# Mutating a minibinder against a mobile element protein

The target is a mobile element protein from Candidatus Enterovibrio escacola.

Target sequence: MTNILNWPDYNVSQVHESEYDYQVYAELKCPPSFCIHCYTSDLVGFGKRTEILMDIPMHGKRVGIHLNRKRFKCQSCNKTFYELVSRKDEKRRMTKRLIEYIERES

Starting binder: QKALIKRRKRKLDNRIWYYEMMKRNNKDARADGDYDSLISSKDIKRLFRIIKRFERKLKKLQAQQ

Folding the sequences together gives this model.
Amino acid sequence: MTNILNWPDYNVSQVHESEYDYQVYAELKCPPSFCIHCYTSDLVGFGKRTEILMDIPMHGKRVGIHLNRKRFKCQSCNKTFYELVSRKDEKRRMTKRLIEYIERES
Amino acid sequence: QKALIKRRKRKLDNRIWYYEMMKRNNKDARADGDYDSLISSKDIKRLFRIIKRFERKLKKLQAQQ
């Protein structure tokens, strides 16, 4: 099985292959212990969303990576934040190379 | 040729999918106040222009049949 997402801080829970694409499902291994704003530990779950990252095709099939991102609310400072976003630059590079790939193929 | 048109339609479908997912990601990120995750409008406009050019080329190819 090909490892489509090489981010050691994420668990890949499922890889689904069809005739036309690979769909990867992933989530962060370790949730936050502390509020990123005030550094208390008084956190509660406050929603989630799926972010779909797209990479250049593999073996002629398009790639979608479904990141399950959890949101937390700090009960001390009342601010919210998503799980650590340690891969911002990699996400931006992935999008940029995808668009460049699409341009060259067009 | 039918095979060429079919292959080009699939490529167009892929490009539209990328575009719609990028737009959906941005809509969700804005709704959640997650501005660090926004994909630039420049990149989204760039993809939109590629899609429109590809649609015009496909229409021309279809008209030749």

All structures and binding outcomes here come from computer predictions, not from measurements.

## Step 1: Y18L

Tyr18, in the binder's first helix, rests against the target's Met54, Arg62, Leu98 and Ile102. With leucine in its place, predicted affinity falls sharply, and the binder can no longer be placed reliably. Leucine is hydrophobic too, but probably cannot span this patch as the ring does.

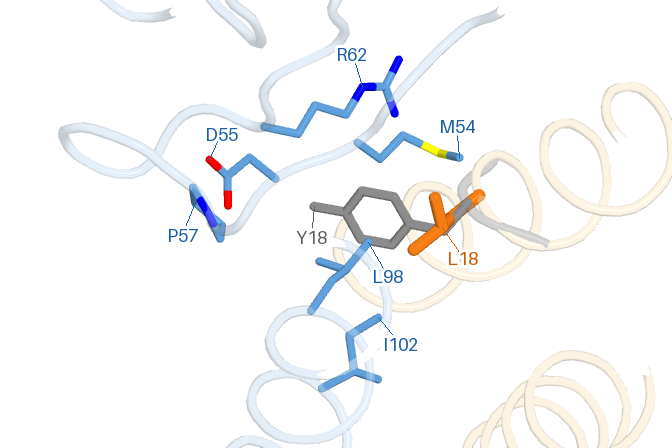
Y18L overlaid on the earlier pose near the target's Met54, Arg62, Leu98 and Ile102, with the old side chain gray, the new one orange and target residues blue. Only one of the repeated predictions is pictured each time, with dashes for its possible hydrogen bonds; the text goes by what most predictions agree on, which may be fewer bonds.

## Step 2: R10M and K11P

Earlier in that helix, Arg10 touches the target's Tyr20, and Lys11 forms a salt bridge with its Glu105. The pair brings a steep fall in predicted affinity and leaves the binding mode uncertain. Proline removes that bridge and may distort the helix, though neither mutation is tested alone.

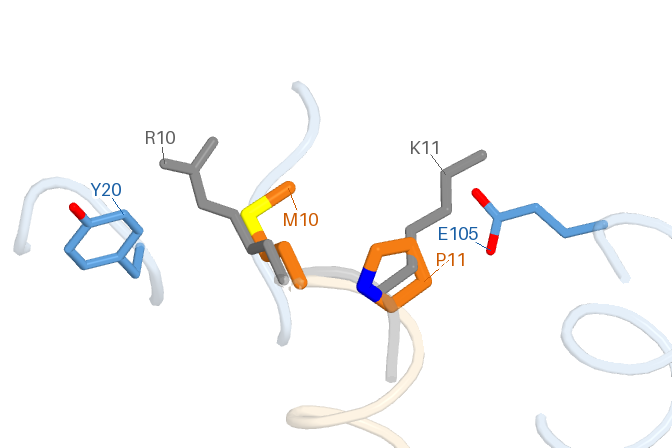
R10M and K11P overlaid on the earlier pose, with the target's Tyr20 and Glu105.

## Step 3: D34P

Asp34, in the binder's loop, forms salt bridges with the target's Arg49 and Arg69. Predicted affinity falls a long way. Proline makes no lasting contact, and nearby binder Asp36 loses its bridge to target Lys88, suggesting that the rigid residue reshapes the loop.

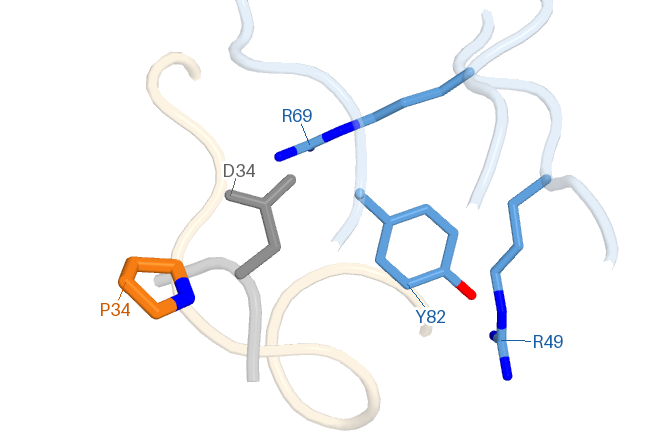
D34P with the target's Arg49, Arg69 and Tyr82.

## Step 4: D36N and L47F

The binder's Asp36 pairs with target Lys88, while Leu47, in the second helix, meets target Ile102. Again the fall in predicted affinity is large. Asn36 only grazes target Arg92. Phe47 still meets Ile102, but the binder's Lys11 loses target Glu105. Lost charge, added bulk or both could be responsible.

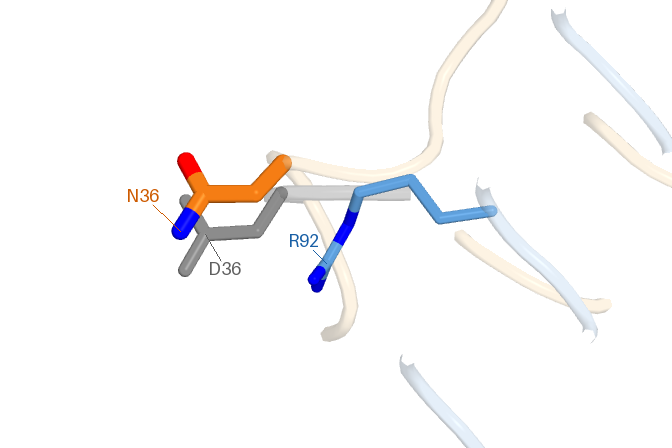
D36N near the target's Arg92, with the old binder overlaid on the new pose.

## Step 5: D34W and F54W

These mutations replace the binder's Asp34, partner of target Arg49 and Arg69, and Phe54, which brushes target Ser106 from the second helix. Predicted affinity falls. Trp34 spreads over the target's Arg49, Glu51, Arg69 and Tyr82, and Trp54 leans on Ser106. The added surface may not repay the salt bridges lost at binder positions 34 and 11.

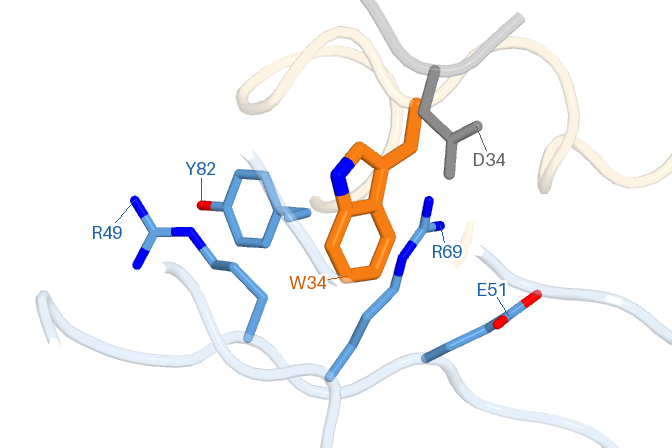
D34W with the target's Arg49, Glu51, Arg69 and Tyr82.

## Step 6: D32Y

At the end of the binder's first helix, Asp32 forms a salt bridge with target Arg49 and a hydrogen bond with target Tyr82. Predicted affinity rises, and this variant becomes the current lead. Tyr32 lies against both residues, plausibly because a ring suits arginine's flat, charged group and an aromatic neighbor. The binder's Met21 and Arg24 also gain contact with target Ile52, although Lys11 loses its bridge to target Glu105.

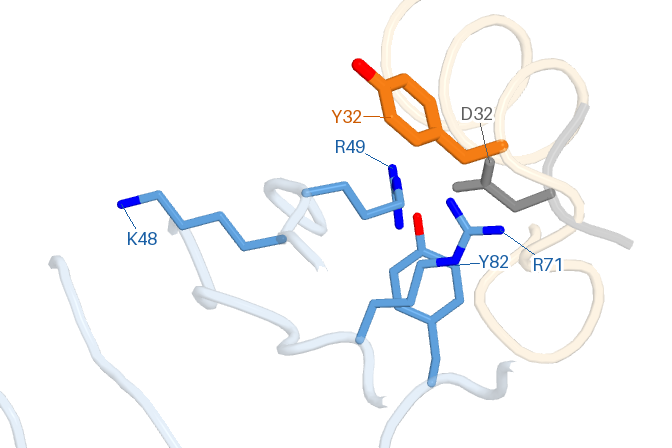
D32Y with the target's Lys48, Arg49, Arg71 and Tyr82.

## Step 7: R24L

In the current lead, Arg24 of the first helix lies against target Ile52. Leucine leaves predicted affinity about level and is not kept. It makes the same contact, which probably relies on the side chain's carbon atoms more than its charge.

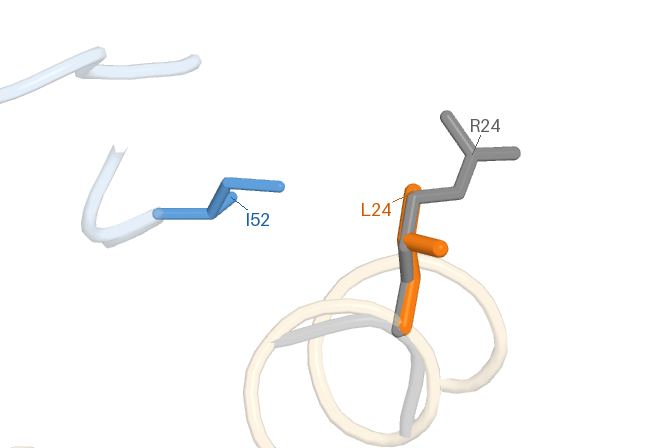
R24L beside the target's Ile52.

## Step 8: D43Q

Asp43, in the binder's second helix, sits against the target's Thr95 and Ile99. With glutamine, predicted affinity falls. The new residue touches the same partners, so the contacts do not explain the loss. Its greater length or missing charge may matter.

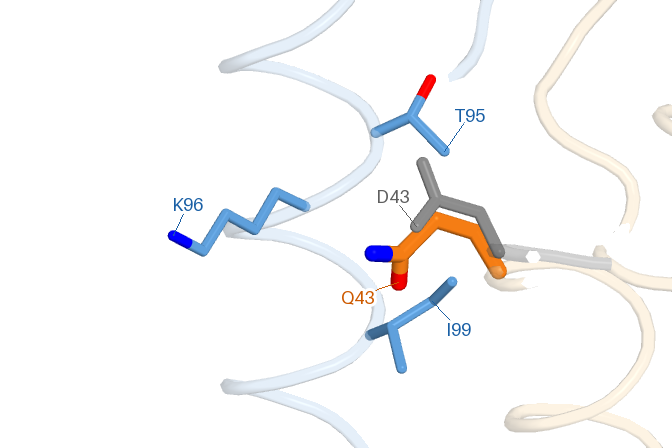
D43Q with the target's Thr95, Lys96 and Ile99.

## Step 9: W17M and R53M

The binder's Trp17 covers target Met54 and Arg62 from the first helix, while Arg53, in the second, only skims target Glu103. Predicted affinity falls heavily, and no dependable bound arrangement emerges. Losing the broad tryptophan ring is the likelier cause, but the pair cannot establish that.

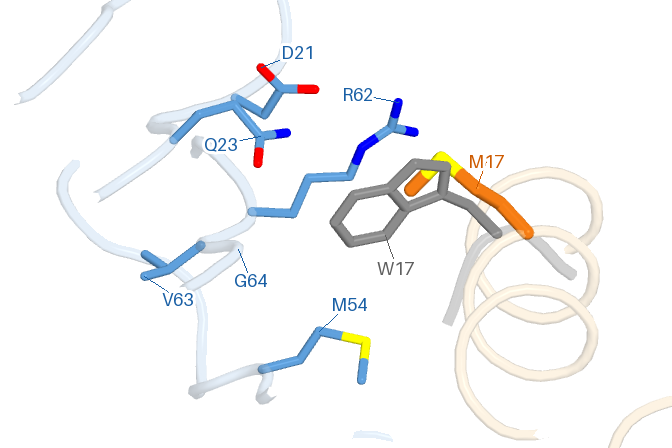
W17M overlaid on the earlier pose, with the target's Asp21, Gln23, Met54, Arg62, Val63 and Gly64.

## Step 10: A29S and D43M

Ala29, late in the binder's first helix, is just within reach of target Arg49, and Asp43 meets target Thr95 and Ile99. The result is a large fall in predicted affinity. Ser29 holds no contact, and Met43 keeps only Ile99. Methionine is longer and uncharged like the earlier glutamine, though serine may also contribute by weakening the helix.

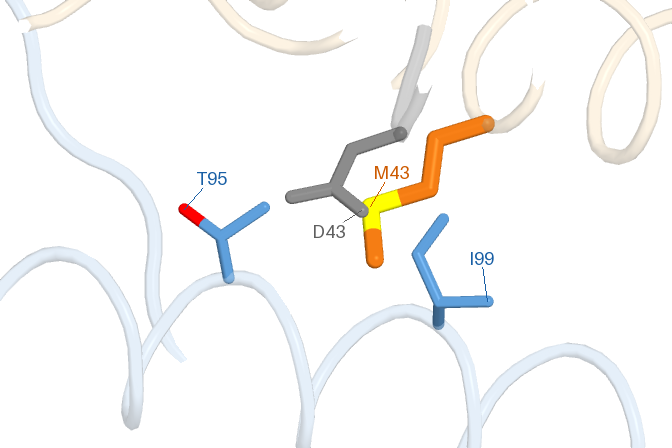
D43M with the target's Thr95 and Ile99.

## Step 11: R15G and D34S

The binder's Arg15 forms a salt bridge with target Glu105 and hydrogen bonds with Ser106 and the backbone of Ile102. Its Asp34 bridges target Arg49 and Arg69. Predicted affinity hardly moves, so the current lead stays.

Gly15 merely brushes Ile102, and Ser34 touches Arg49 without a bridge. New contacts may compensate: binder Trp17 reaches target Asp21 and Val63, and Tyr18 hydrogen bonds to the backbone of target Asp55. The charge at binder position 34 therefore looks dispensable here, making shape a likelier reason for proline's cost.

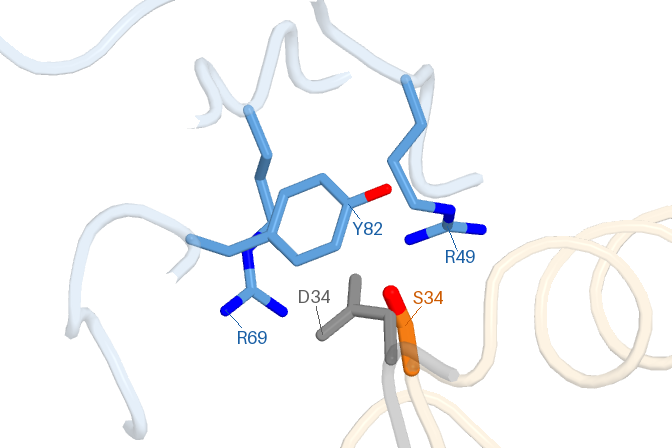
D34S with the target's Arg49, Arg69 and Tyr82.

## Step 12: N14D and R15W

In the binder's first helix, Asn14 hydrogen bonds to target Arg62, and Arg15 engages target Ile102, Glu105 and Ser106. Together the mutations make predicted affinity rise, and both join D32Y in the current lead.

Asp14 forms a salt bridge with Arg62, and Trp15 lies across its predecessor's partners. Binder Lys11 regains its bridge to Glu105, while Tyr18 bonds to the backbone of target Asp55. Charge pairing and broader nonpolar contact could both help, and their shares cannot be separated.

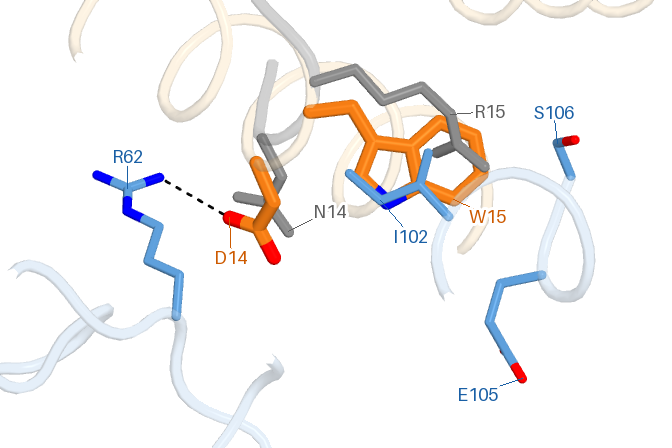
N14D and R15W with the target's Arg62, Ile102, Glu105 and Ser106.

## Step 13: D43W

In the current lead, Asp43 bridges target Lys96 as well as touching Thr95 and Ile99. Tryptophan makes predicted affinity fall steeply. It reaches the target's Arg92, Met94, Ile99, Ile102 and Glu103, but the bridge disappears, and binder Tyr18 loses Ile102 and its bond to the backbone of target Val63. The bulky ring probably shifts the binder out of its fit.

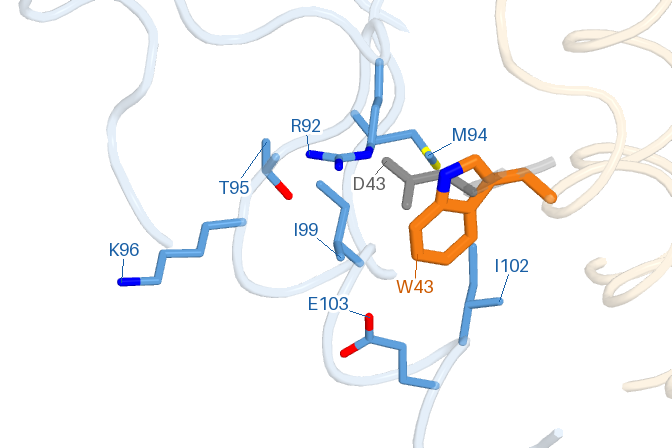
D43W with target residues including Arg92, Thr95, Lys96, Ile99 and Ile102.

## Step 14: M22F and A29L

The binder's Met22 contacts target Met54 from the first helix, and Ala29 lightly touches target Arg49. Predicted affinity falls far, with no trustworthy placement of the binder. Both replacements are bulkier, so crowding at either position is plausible.

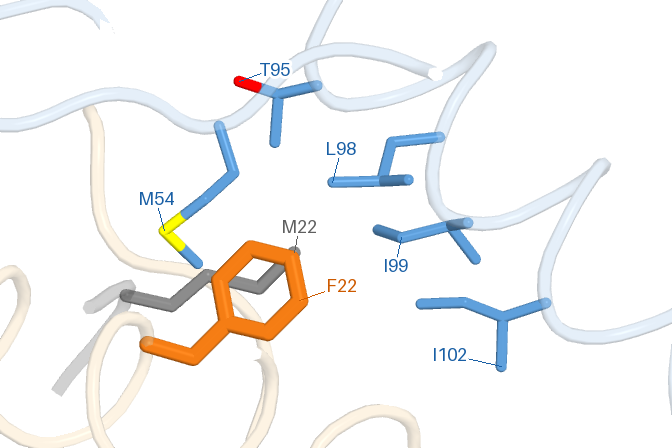
M22F with the target's Met54, Thr95, Leu98, Ile99 and Ile102.

## Step 15: R24K

Lysine replaces the binder's Arg24, which rests on target Ile52. Predicted affinity is essentially unchanged, and arginine stays. Lysine preserves the contact, as leucine did, suggesting that a stretch of hydrocarbon is enough.

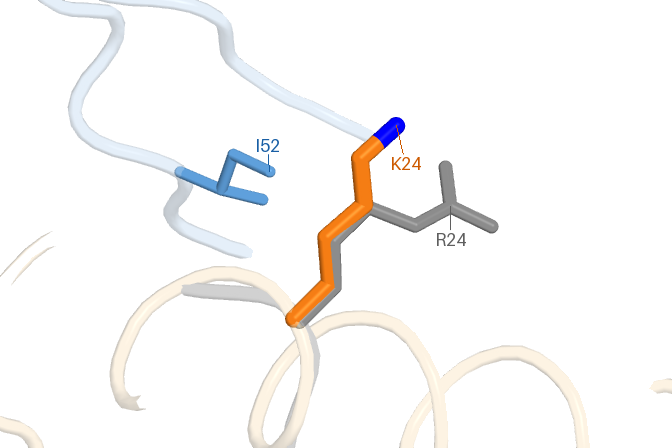
R24K beside the target's Ile52.

## Step 16: D13N

Asp13, in the binder's first helix, makes only glancing contact with target Arg62. Predicted affinity holds steady, and the mutation is not carried forward. Asparagine is just as peripheral, so this charge probably contributes little, even near an arginine.

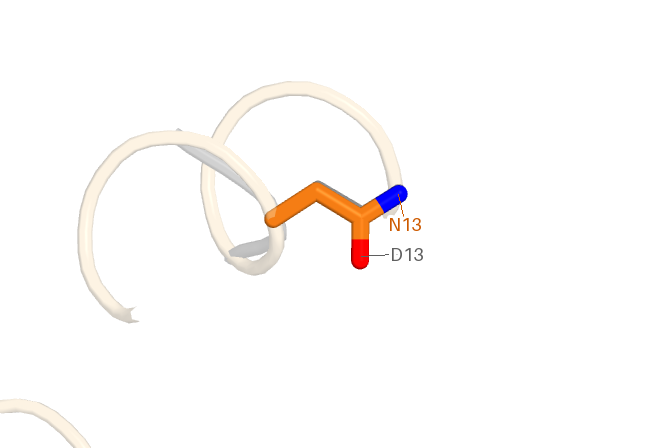
D13N, with no target residue close enough to be drawn.

## Step 17: Y18F and M21F

The binder's Tyr18 still fills its patch and now hydrogen bonds to the target backbone at Asp55 and Val63. Met21, a turn along, touches target Ile52 and Met54. A large fall in predicted affinity follows, and the bound position becomes unclear. Phenylalanine at 18 lacks the hydroxyl, as leucine did, while a ring at 21 may crowd the interface. Either could explain the result.

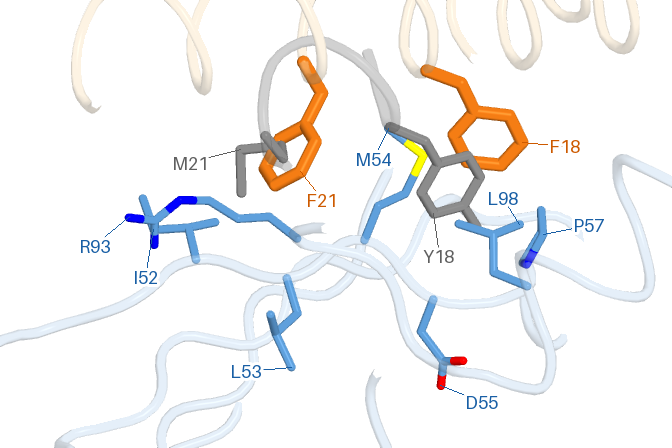
Y18F and M21F with target residues including Ile52, Met54, Asp55 and Leu98.

## Step 18: R24P and D43E

The binder's Arg24 meets target Ile52, and Asp43 engages target Thr95, Lys96 and Ile99. Predicted affinity falls sharply. Pro24 has no stable contact, and binder Met21 and Met22 lose their hold on target Ile52 and Met54 respectively, as might happen if the helix kinks. Glu43 retains the charge but touches only Ile99, so its extra length may also hurt.

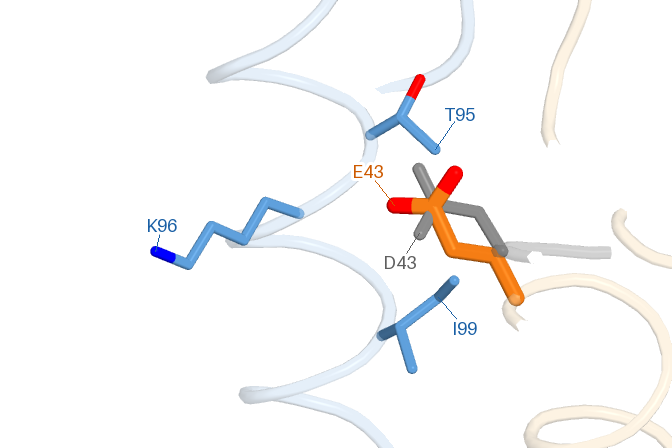
D43E with the target's Thr95, Lys96 and Ile99.

## Step 19: R10P

The binder's Arg10 touches target Tyr20 and lies near the like-charged target Arg62. Predicted affinity stays about the same, and the current lead stands. Proline makes no persistent contact, so relief from repulsion may offset the lost packing. This tolerance points toward K11P as the problem in step 2, though the binder has changed since then.

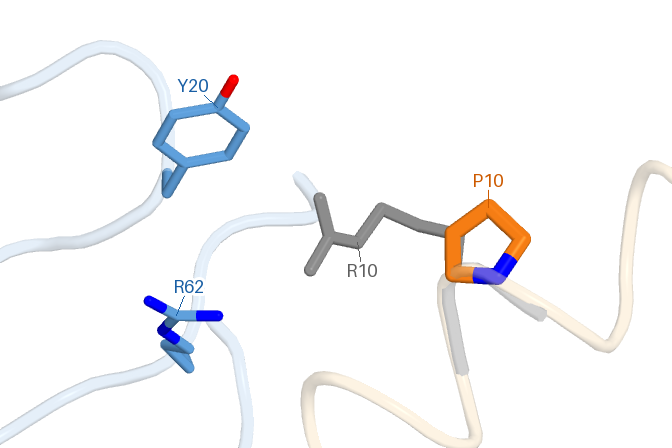
R10P with the target's Tyr20 and Arg62.

## The resulting design

The best design carries N14D, R15W and D32Y. Its predicted affinity is far above that of the starting binder, and its interface is modelled with confidence.

Final binder: QKALIKRRKRKLDDWIWYYEMMKRNNKDARAYGDYDSLISSKDIKRLFRIIKRFERKLKKLQAQQ

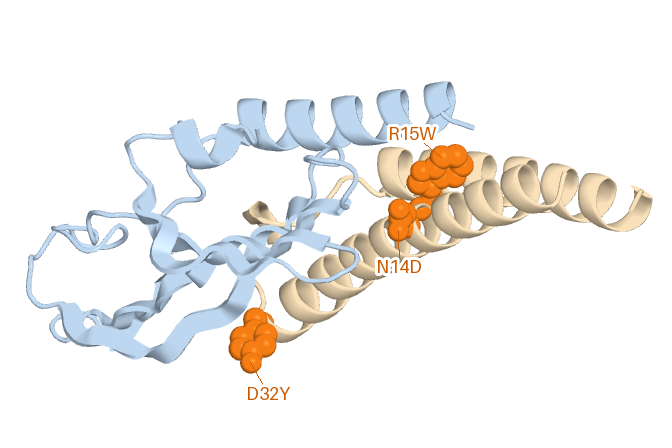
The final complex, with the target pale blue, the binder pale orange and side chains that differ from the start as orange spheres.

## What this target wants

The predictions favor a first helix centered on Tyr18, whose ring meets the target's Met54, Arg62, Leu98 and Ile102 and which hydrogen bonds to the target backbone. Beside it, they support retaining Trp17 and the flexible Met21 and Met22, although these were only changed in pairs. Binder position 32 prefers tyrosine to aspartate against target Arg49 and Tyr82. An acid at 14 facing target Arg62 is favored together with tryptophan at 15 over target Ile102, Glu105 and Ser106.

In the second helix, the predictions favor short, acidic Asp43 near target Lys96, since every variant with a longer residue there fares worse. The modelled interface also pairs binder Lys11, Asp28, Asp34, Asp36 and Arg46 with opposite charges, though Asp34 appears replaceable by serine in at least one setting. Binder positions 10, 13 and 24 tolerate some change.

The predictions argue against shrinking Tyr18, adding bulk at binder position 43 and placing proline at 34, and more tentatively against proline at 11 or 24. A larger side chain can touch more of this target and still lower predicted affinity, so each new contact needs weighing against those it displaces.